# Mutations in a nanobody against a Termititenax response regulator

A phenylalanine on a helix lay at the centre of the modelled binding site, flanked by small and aliphatic side chains, with lysines at the rim. It belonged to the target, a two-component system response regulator from Termititenax, of which the sequence below may represent one domain. All structures were computed, and every statement about binding came from a prediction of the interface rather than a measurement.

Target sequence: MAHKIFIIDDEKSILFLSKAILVTAGYSVSTESDSTRAYQAVLNAKPDLILMDIAMPEVNGIELARNIRANPTLKDTHIFALTGMPELINEHNRIYFEKIIIKPFHMDSLLAELKNFFAGQIVAAYAEKK

Starting nanobody (VHH) sequence: QVQLQESGGGLVQAGGSLTLSCAVSGLTSSIIIKGWFRQAPGKEREFVAAITFRASETYYTDSVKGRFTISRDNAKNTVFLQMNSLKPEDTAVYYCAALALSAGLYFLDPSSYFYWGQGTQVTVSS

Here is the predicted structure of the unmutated complex.
Amino acid sequence: MAHKIFIIDDEKSILFLSKAILVTAGYSVSTESDSTRAYQAVLNAKPDLILMDIAMPEVNGIELARNIRANPTLKDTHIFALTGMPELINEHNRIYFEKIIIKPFHMDSLLAELKNFFAGQIVAAYAEKK
Amino acid sequence: QVQLQESGGGLVQAGGSLTLSCAVSGLTSSIIIKGWFRQAPGKEREFVAAITFRASETYYTDSVKGRFTISRDNAKNTVFLQMNSLKPEDTAVYYCAALALSAGLYFLDPSSYFYWGQGTQVTVSS
């Protein structure tokens, strides 16, 4: 079963490369470069995980994460912040994100992080059924 | 282990069109991107266009946007570069390249690509 990842970043070259890598690794990947369209695109896709850039023009990632967390139909969607401006994340808004990954980063490190995250979700689900 | 072979180059008048092909063969399990680069005389090899190997995403350098289209034929493992509205400054040797997953990737940089074709000449006359 392919996990659904949604990548939100206004840098199209990052989206292109990230999609190429993650699709090859076996994920189902959607992308959005326009922050004003990102909320509705997420709602339509209902991904398992969002990789979200914070410093985007027009609608920043903090505002977007808050709106996603406020929607109960997206309560099972996880959010990782993926940002070169971690200073925008503070004690009040950090609660929207399960992990913060600082740019620049190596793609093999992101792949390992994703593998560990989804493996942990499978183990937690199995333990709940016991 | 991956082999690339370009075809379709030639001489064309400014404003004309040309289609390049790149046949990809061999062990492709680690390939993530197929791309086109070009090198004009006395210049460094530069990025032109790329397509994701297993999805439909494309990326173009600014100077070719709206004129060039990269595409693929999934059945034949072939990548195409449709070049329209050609200009004399498009004159170059065009190279097909394949990017494998590895640390430190930057798909716009030719040094990130391990697999290359031998190149095909495109000459645009005024």

Residues were numbered sequentially along each chain. In the starting model, the central target residue, Phe16, was surrounded by binder Ile33 from CDR1, Ala50, Thr52, Glu57 and Tyr59 from CDR2, and Phe107 from CDR3. All mutations were made in the binder, and each candidate was built from and compared with the incumbent, the best design so far.

## 1. Ile32 to Thr and Thr58 to Val

Ile32 in CDR1 rested against target Ala20, Ile21 and Thr24, whereas Thr58 in CDR2 only grazed target Phe16. The predicted affinity of the Thr32/Val58 candidate, set against the starting design, came out far behind. It could not be placed reliably on the target. A smaller, polar threonine may have covered the largely nonpolar patch poorly, although the two mutations were not separated.

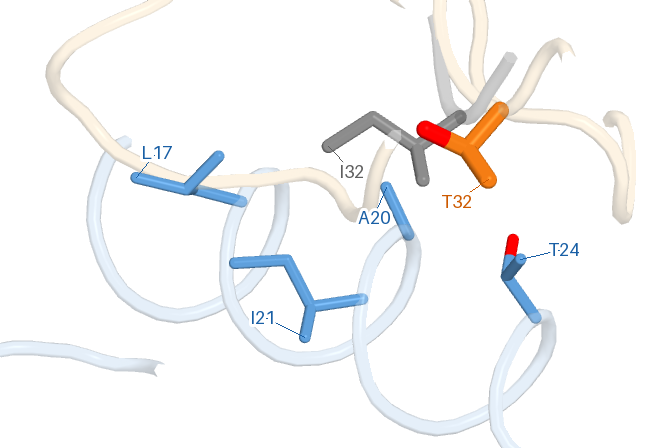
Ile32 to Thr, overlaid on the incumbent's pose, with the old side chain in gray, the new one in orange and target Leu17, Ala20, Ile21 and Thr24 in blue. Only one of the repeated predictions is pictured each time, with dashes for its possible hydrogen bonds; the text follows the consensus of the predictions, so the two can differ.

## 2. Tyr59 to Ser and Leu105 to Ile

Tyr59 lay across target Lys12, Ser13 and Phe16, and Leu105 in CDR3 met target Ile21. The candidate with Ser59 and Ile105 registered a large fall in predicted affinity. No dependable model of the complex emerged. Serine could hardly span the surface covered by a tyrosine ring, which suggested lost packing, though the altered branching at position 105 may also have mattered.

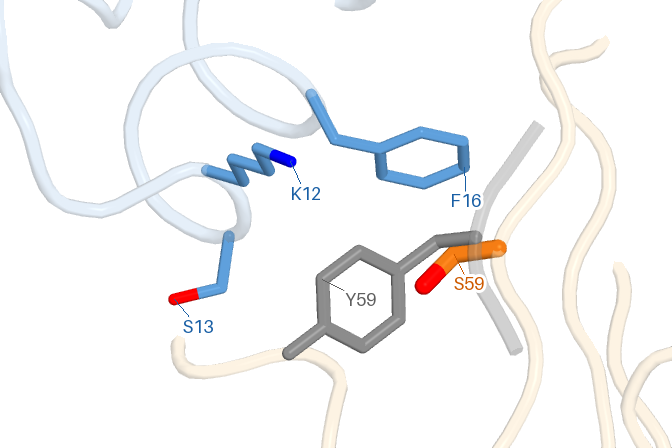
Tyr59 to Ser, beside target Lys12, Ser13 and Phe16.

## 3. Thr52 to Met

Thr52 in CDR2 contacted target Phe16 and Ala20. When it came to methionine at this position, predicted binding got far better, and the candidate became the incumbent. Met52 kept both contacts and also reached target Lys19, while binder Leu105 lost its contact with target Ile21. As the only mutation, it accounted for the gain. Its long, flexible, nonpolar side chain probably filled the space between the phenyl ring and the lysine's aliphatic stem more completely than threonine had.

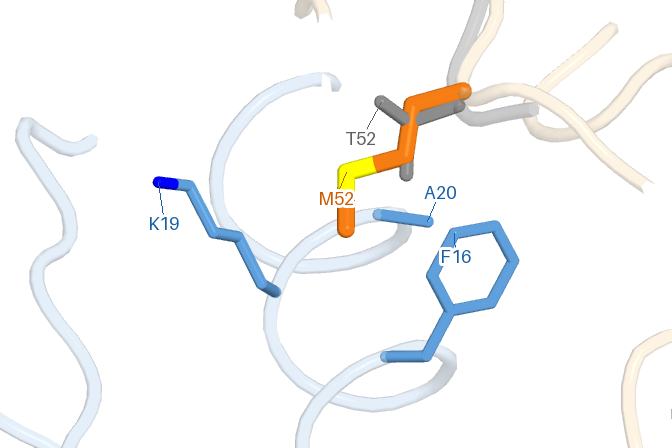
Thr52 to Met, with target Phe16, Lys19 and Ala20.

## 4. Ile32 to Leu and Leu101 to Tyr

In the Met52 incumbent, Ile32 touched target Ala20, Ile21 and Thr24, and Leu101 in CDR3 touched target Ile21 and Leu111. The Leu32/Tyr101 candidate was predicted to bind the target far worse.

Leu32 retained the same partners. Tyr101 met target Ile21, Met107 and Asp108, hydrogen bonding to the aspartate's backbone and side chain, but did not retain the contact with target Leu111. The nanobody also shifted on the target. That movement may have reflected a poorer overall fit, but the contacts alone did not explain the loss or assign it to either mutation.

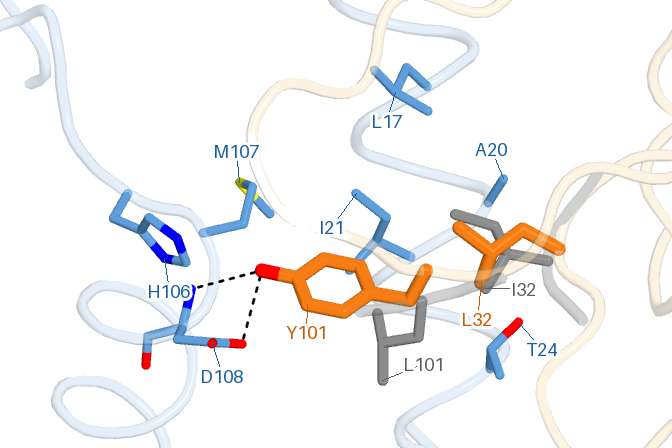
Leu101 to Tyr and Ile32 to Leu, near target Ala20, Ile21, Thr24, Met107 and Asp108.

## 5. Ile32 to Tyr and Ile51 to Asn

Ile32 covered target Ala20, Ile21 and Thr24, while Ile51 in CDR2 made only marginal contact with target Phe16. Against the incumbent, the computed affinity of the Tyr32/Asn51 candidate came out far behind. Its position on the target was uncertain. Tyrosine may have been too bulky to sit against the helix, and asparagine may have disturbed nonpolar packing that supported CDR2.

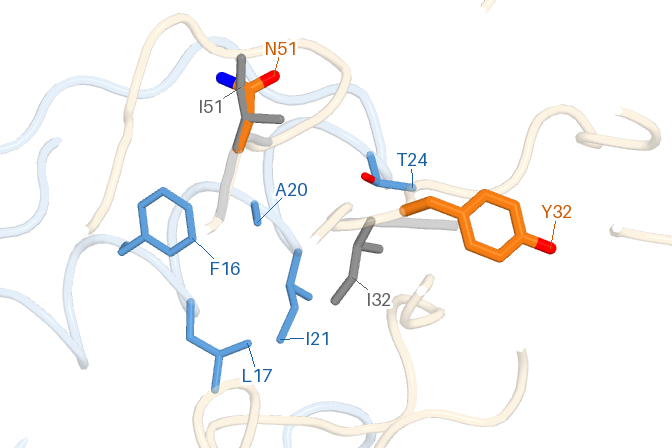
Ile32 to Tyr and Ile51 to Asn, overlaid on the incumbent's pose, with target Phe16, Leu17, Ala20, Ile21 and Thr24.

## 6. Tyr59 to Ser and Phe107 to Ile

Both binder rings contacted target Ser13 and Phe16, with Tyr59 extending to target Lys12 and Phe107 to target Leu17. With serine and isoleucine in their places, predicted affinity went sharply down. The modelling yielded no trustworthy arrangement of the two chains. Removing both rings probably stripped away much of the enclosure around target Phe16.

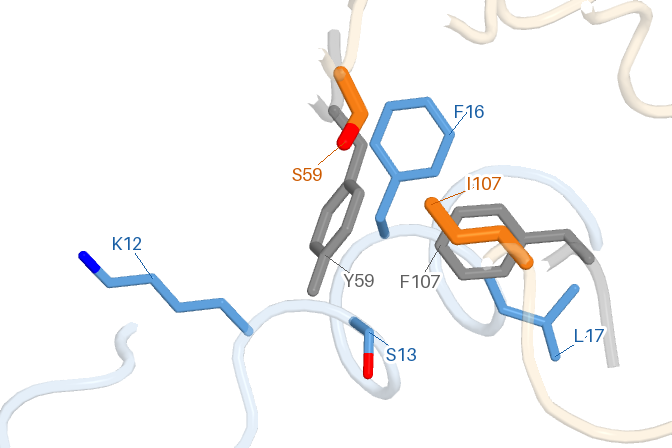
Phe107 to Ile and Tyr59 to Ser, with target Lys12, Ser13, Phe16 and Leu17.

## 7. Glu57 to Trp and Phe107 to Asn

Glu57 lay against target Phe16 and Lys19 and formed a salt bridge with the lysine, while Phe107 covered target Ser13, Phe16 and Leu17. With Trp57 and Asn107, modelled binding got far worse. No reliable complex was obtained. Tryptophan could not supply the negative charge, and asparagine was a small, polar substitute for a phenyl ring, so either mutation could have been responsible.

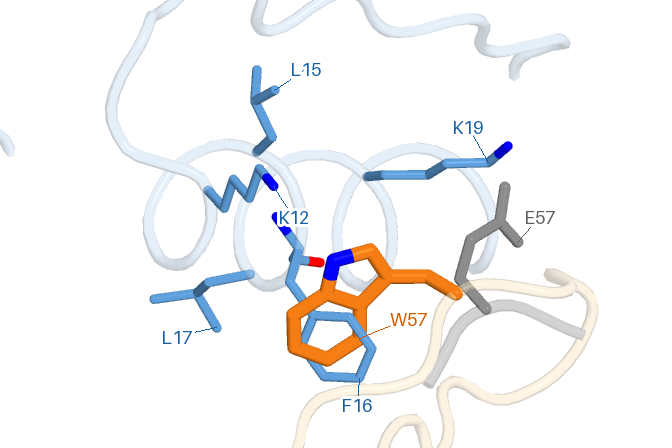
Glu57 to Trp, overlaid on the incumbent's pose, near target Lys12, Leu15, Phe16, Leu17 and Lys19.

## 8. Tyr59 to Leu and Tyr106 to Thr

Tyr59 spanned target Lys12, Ser13 and Phe16, whereas Tyr106 in CDR3 merely brushed target Leu17. The Leu59/Thr106 candidate was expected to bind the target far worse.

The nanobody moved in the model. Leu59 kept target Ser13 and Phe16 but not Lys12, and Thr106 met target His106. Binder Phe107 left target Ser13 and Phe16 for target Phe105, binder Leu105 formed a backbone hydrogen bond with target Met107, and binder Lys65 approached the like-charged target Lys12. The new contacts apparently did not offset the weaker central packing and possible repulsion.

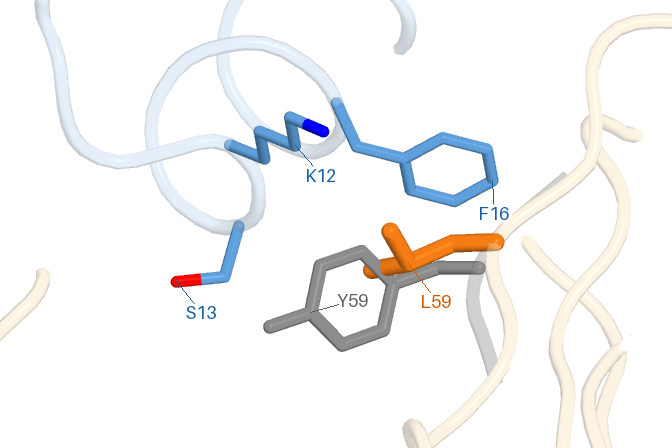
Tyr59 to Leu, beside target Lys12, Ser13 and Phe16.

## 9. Ile31 to Leu and Leu105 to Tyr

Ile31 in CDR1 scarcely reached target Thr24, and Leu105 had similarly light contact with target Leu17. The predicted affinity of the Leu31/Tyr105 candidate fell far behind that of the incumbent. Leu31 remained peripheral, Tyr105 settled against target Ile14 and Phe105, and binder Ile32 lost contact with target Ala20. Accommodating the larger ring may have unsettled the fit elsewhere, although an effect of Leu31 on its neighbour was also possible.

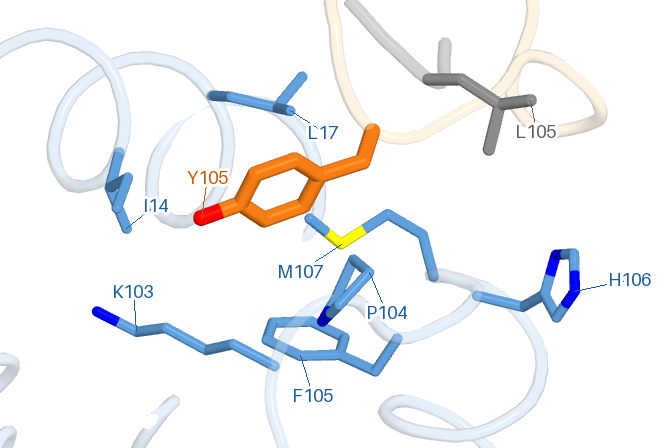
Leu105 to Tyr, among target residues including Ile14, Leu17 and Phe105.

## 10. Ile32 to Leu and Tyr59 to Ala

These residues bracketed the site, Ile32 at target Ala20, Ile21 and Thr24, and Tyr59 at target Lys12, Ser13 and Phe16. The Leu32/Ala59 candidate registered a large drop in computed affinity. Its binding orientation was unresolved. Loss of the ring was a plausible cause, perhaps compounded by leucine's different shape at position 32.

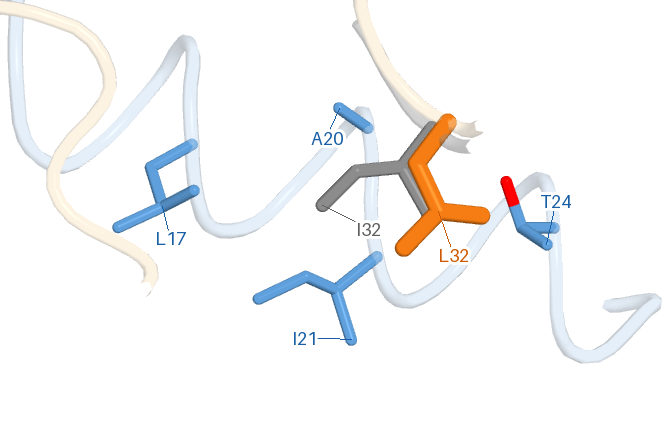
Ile32 to Leu, overlaid on the incumbent's pose, with target Leu17, Ala20, Ile21 and Thr24.

## 11. Leu99 to Asn and Tyr106 to Glu

Leu99 and Tyr106, both in CDR3, made only glancing contact with target Leu17. When they became asparagine and glutamate, predicted binding got far worse. The candidate had no convincing placement, and such light contacts did little to explain the loss. The mutations may have altered the loop's conformation or brought polar groups too close to a hydrophobic surface.

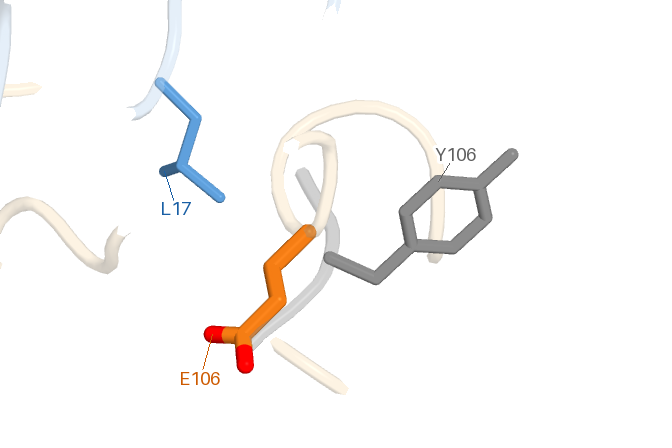
Tyr106 to Glu, overlaid on the incumbent's pose, near target Leu17.

## 12. Glu57 to Asp and Leu101 to Tyr

Glu57 touched target Phe16 and paired with target Lys19, while Leu101 rested on target Ile21 and Leu111. The Asp57/Tyr101 candidate was predicted to bind the target better, and both mutations joined Met52 in the incumbent.

Asp57 preserved the packing and salt bridge with a shorter side chain. Tyr101 kept leucine's partners, added target Met107 and Asp108, and hydrogen bonded to that aspartate's backbone and side chain. Binder Leu105 also closed onto target Leu17. Tyrosine plausibly suited a nonpolar patch with a polar edge. However, the same hydrogen bonds had formed in candidate 4, so any benefit seemed to depend on context, such as retaining Ile32 or adding Asp57.

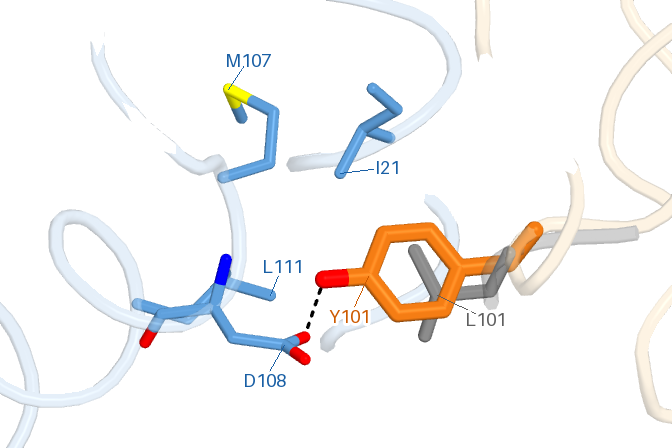
Leu101 to Tyr, with target Ile21, Met107, Asp108 and Leu111.

## 13. Ile33 to Ser and Phe107 to Leu

Ile33 contacted target Phe16 and Ala20, and Phe107 contacted target Ser13, Phe16 and Leu17. Set against the new incumbent, the modelled affinity of the Ser33/Leu107 candidate came out behind. Each smaller residue retained only target Phe16. This suggested that covering the surrounding helix surface mattered in addition to touching the central ring.

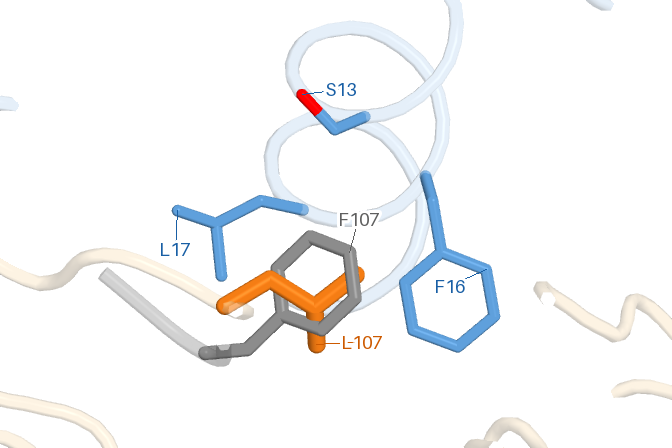
Phe107 to Leu, beside target Ser13, Phe16 and Leu17.

## 14. Lys34 to Leu and Tyr106 to Arg

Neither Lys34 in CDR1 nor Tyr106 in CDR3 made persistent contact with the target in the incumbent. With Leu34 and Arg106, predicted affinity went up, and both mutations were carried forward. Neither new residue engaged the target consistently, so direct contacts did not explain the gain. An indirect effect on the packing or conformation of the loops was possible.

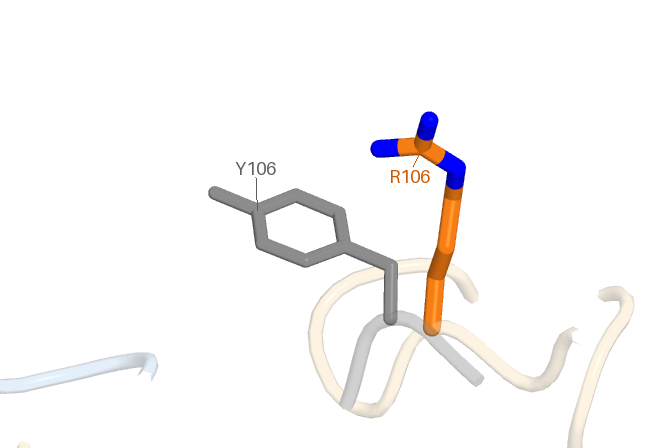
Tyr106 to Arg, with no target residue near enough to be shown.

## 15. Ile33 to Leu

Ile33 sat against target Phe16 and Ala20. With leucine there, predicted binding stayed about where it was, and the incumbent kept its isoleucine. Leu33 touched the same residues, suggesting that this position tolerated different branching when size and hydrophobicity were conserved.

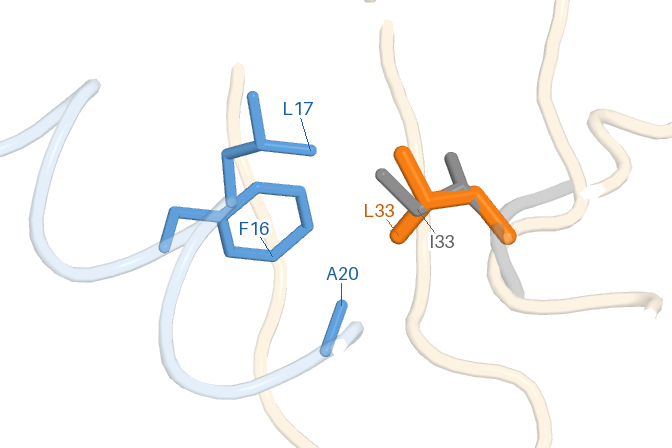
Ile33 to Leu, with target Phe16, Leu17 and Ala20.

## The resulting design

Candidate 14 was the best overall, combining Lys34 to Leu, Thr52 to Met, Glu57 to Asp, Leu101 to Tyr and Tyr106 to Arg. Its interface was modelled with confidence, and its predicted binding was far better than that of the starting nanobody.

Final sequence: QVQLQESGGGLVQAGGSLTLSCAVSGLTSSIIILGWFRQAPGKEREFVAAIMFRASDTYYTDSVKGRFTISRDNAKNTVFLQMNSLKPEDTAVYYCAALAYSAGLRFLDPSSYFYWGQGTQVTVSS

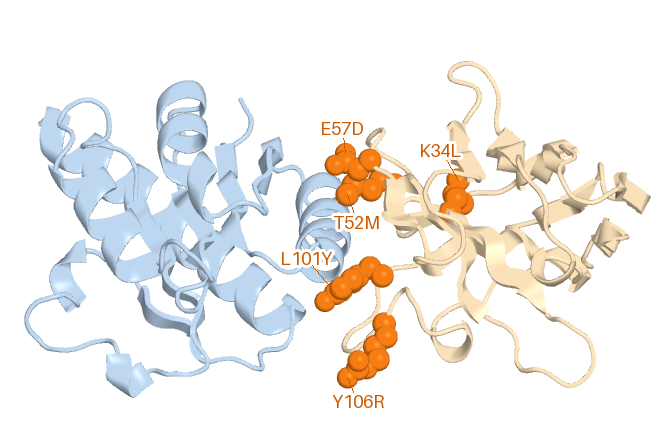
The whole final complex, with the target in pale blue, the binder in pale orange and the side chains that differ from the start as orange spheres.

## What the predictions favored

The predictions favored a close, largely hydrophobic enclosure of target Phe16 by binder positions 33, 50, 52, 57, 59 and 107. Methionine at 52, reaching target Lys19 and Ala20 as well, was the only improvement traced to a single mutation. Position 33 accepted isoleucine or leucine, and Ala50 was never varied. The aromatic Tyr59 and Phe107 appeared worth keeping, since every candidate replacing either lost predicted affinity, although each carried a second mutation. The same pattern and caveat applied to Ile32, which rested on target Thr24 in the final model.

At the rim, the favored designs had an acidic residue at 57 opposite target Lys19 and a tyrosine at 101 that covered target Ile21 and Met107 while hydrogen bonding to target Asp108. Leu34 and Arg106 were favored as a pair, without steady contacts of their own. The predictions argued against combinations that put small or polar residues on the hydrophobic helix face, and against gaining peripheral contacts at the cost of the packing around target Phe16 and Ala20.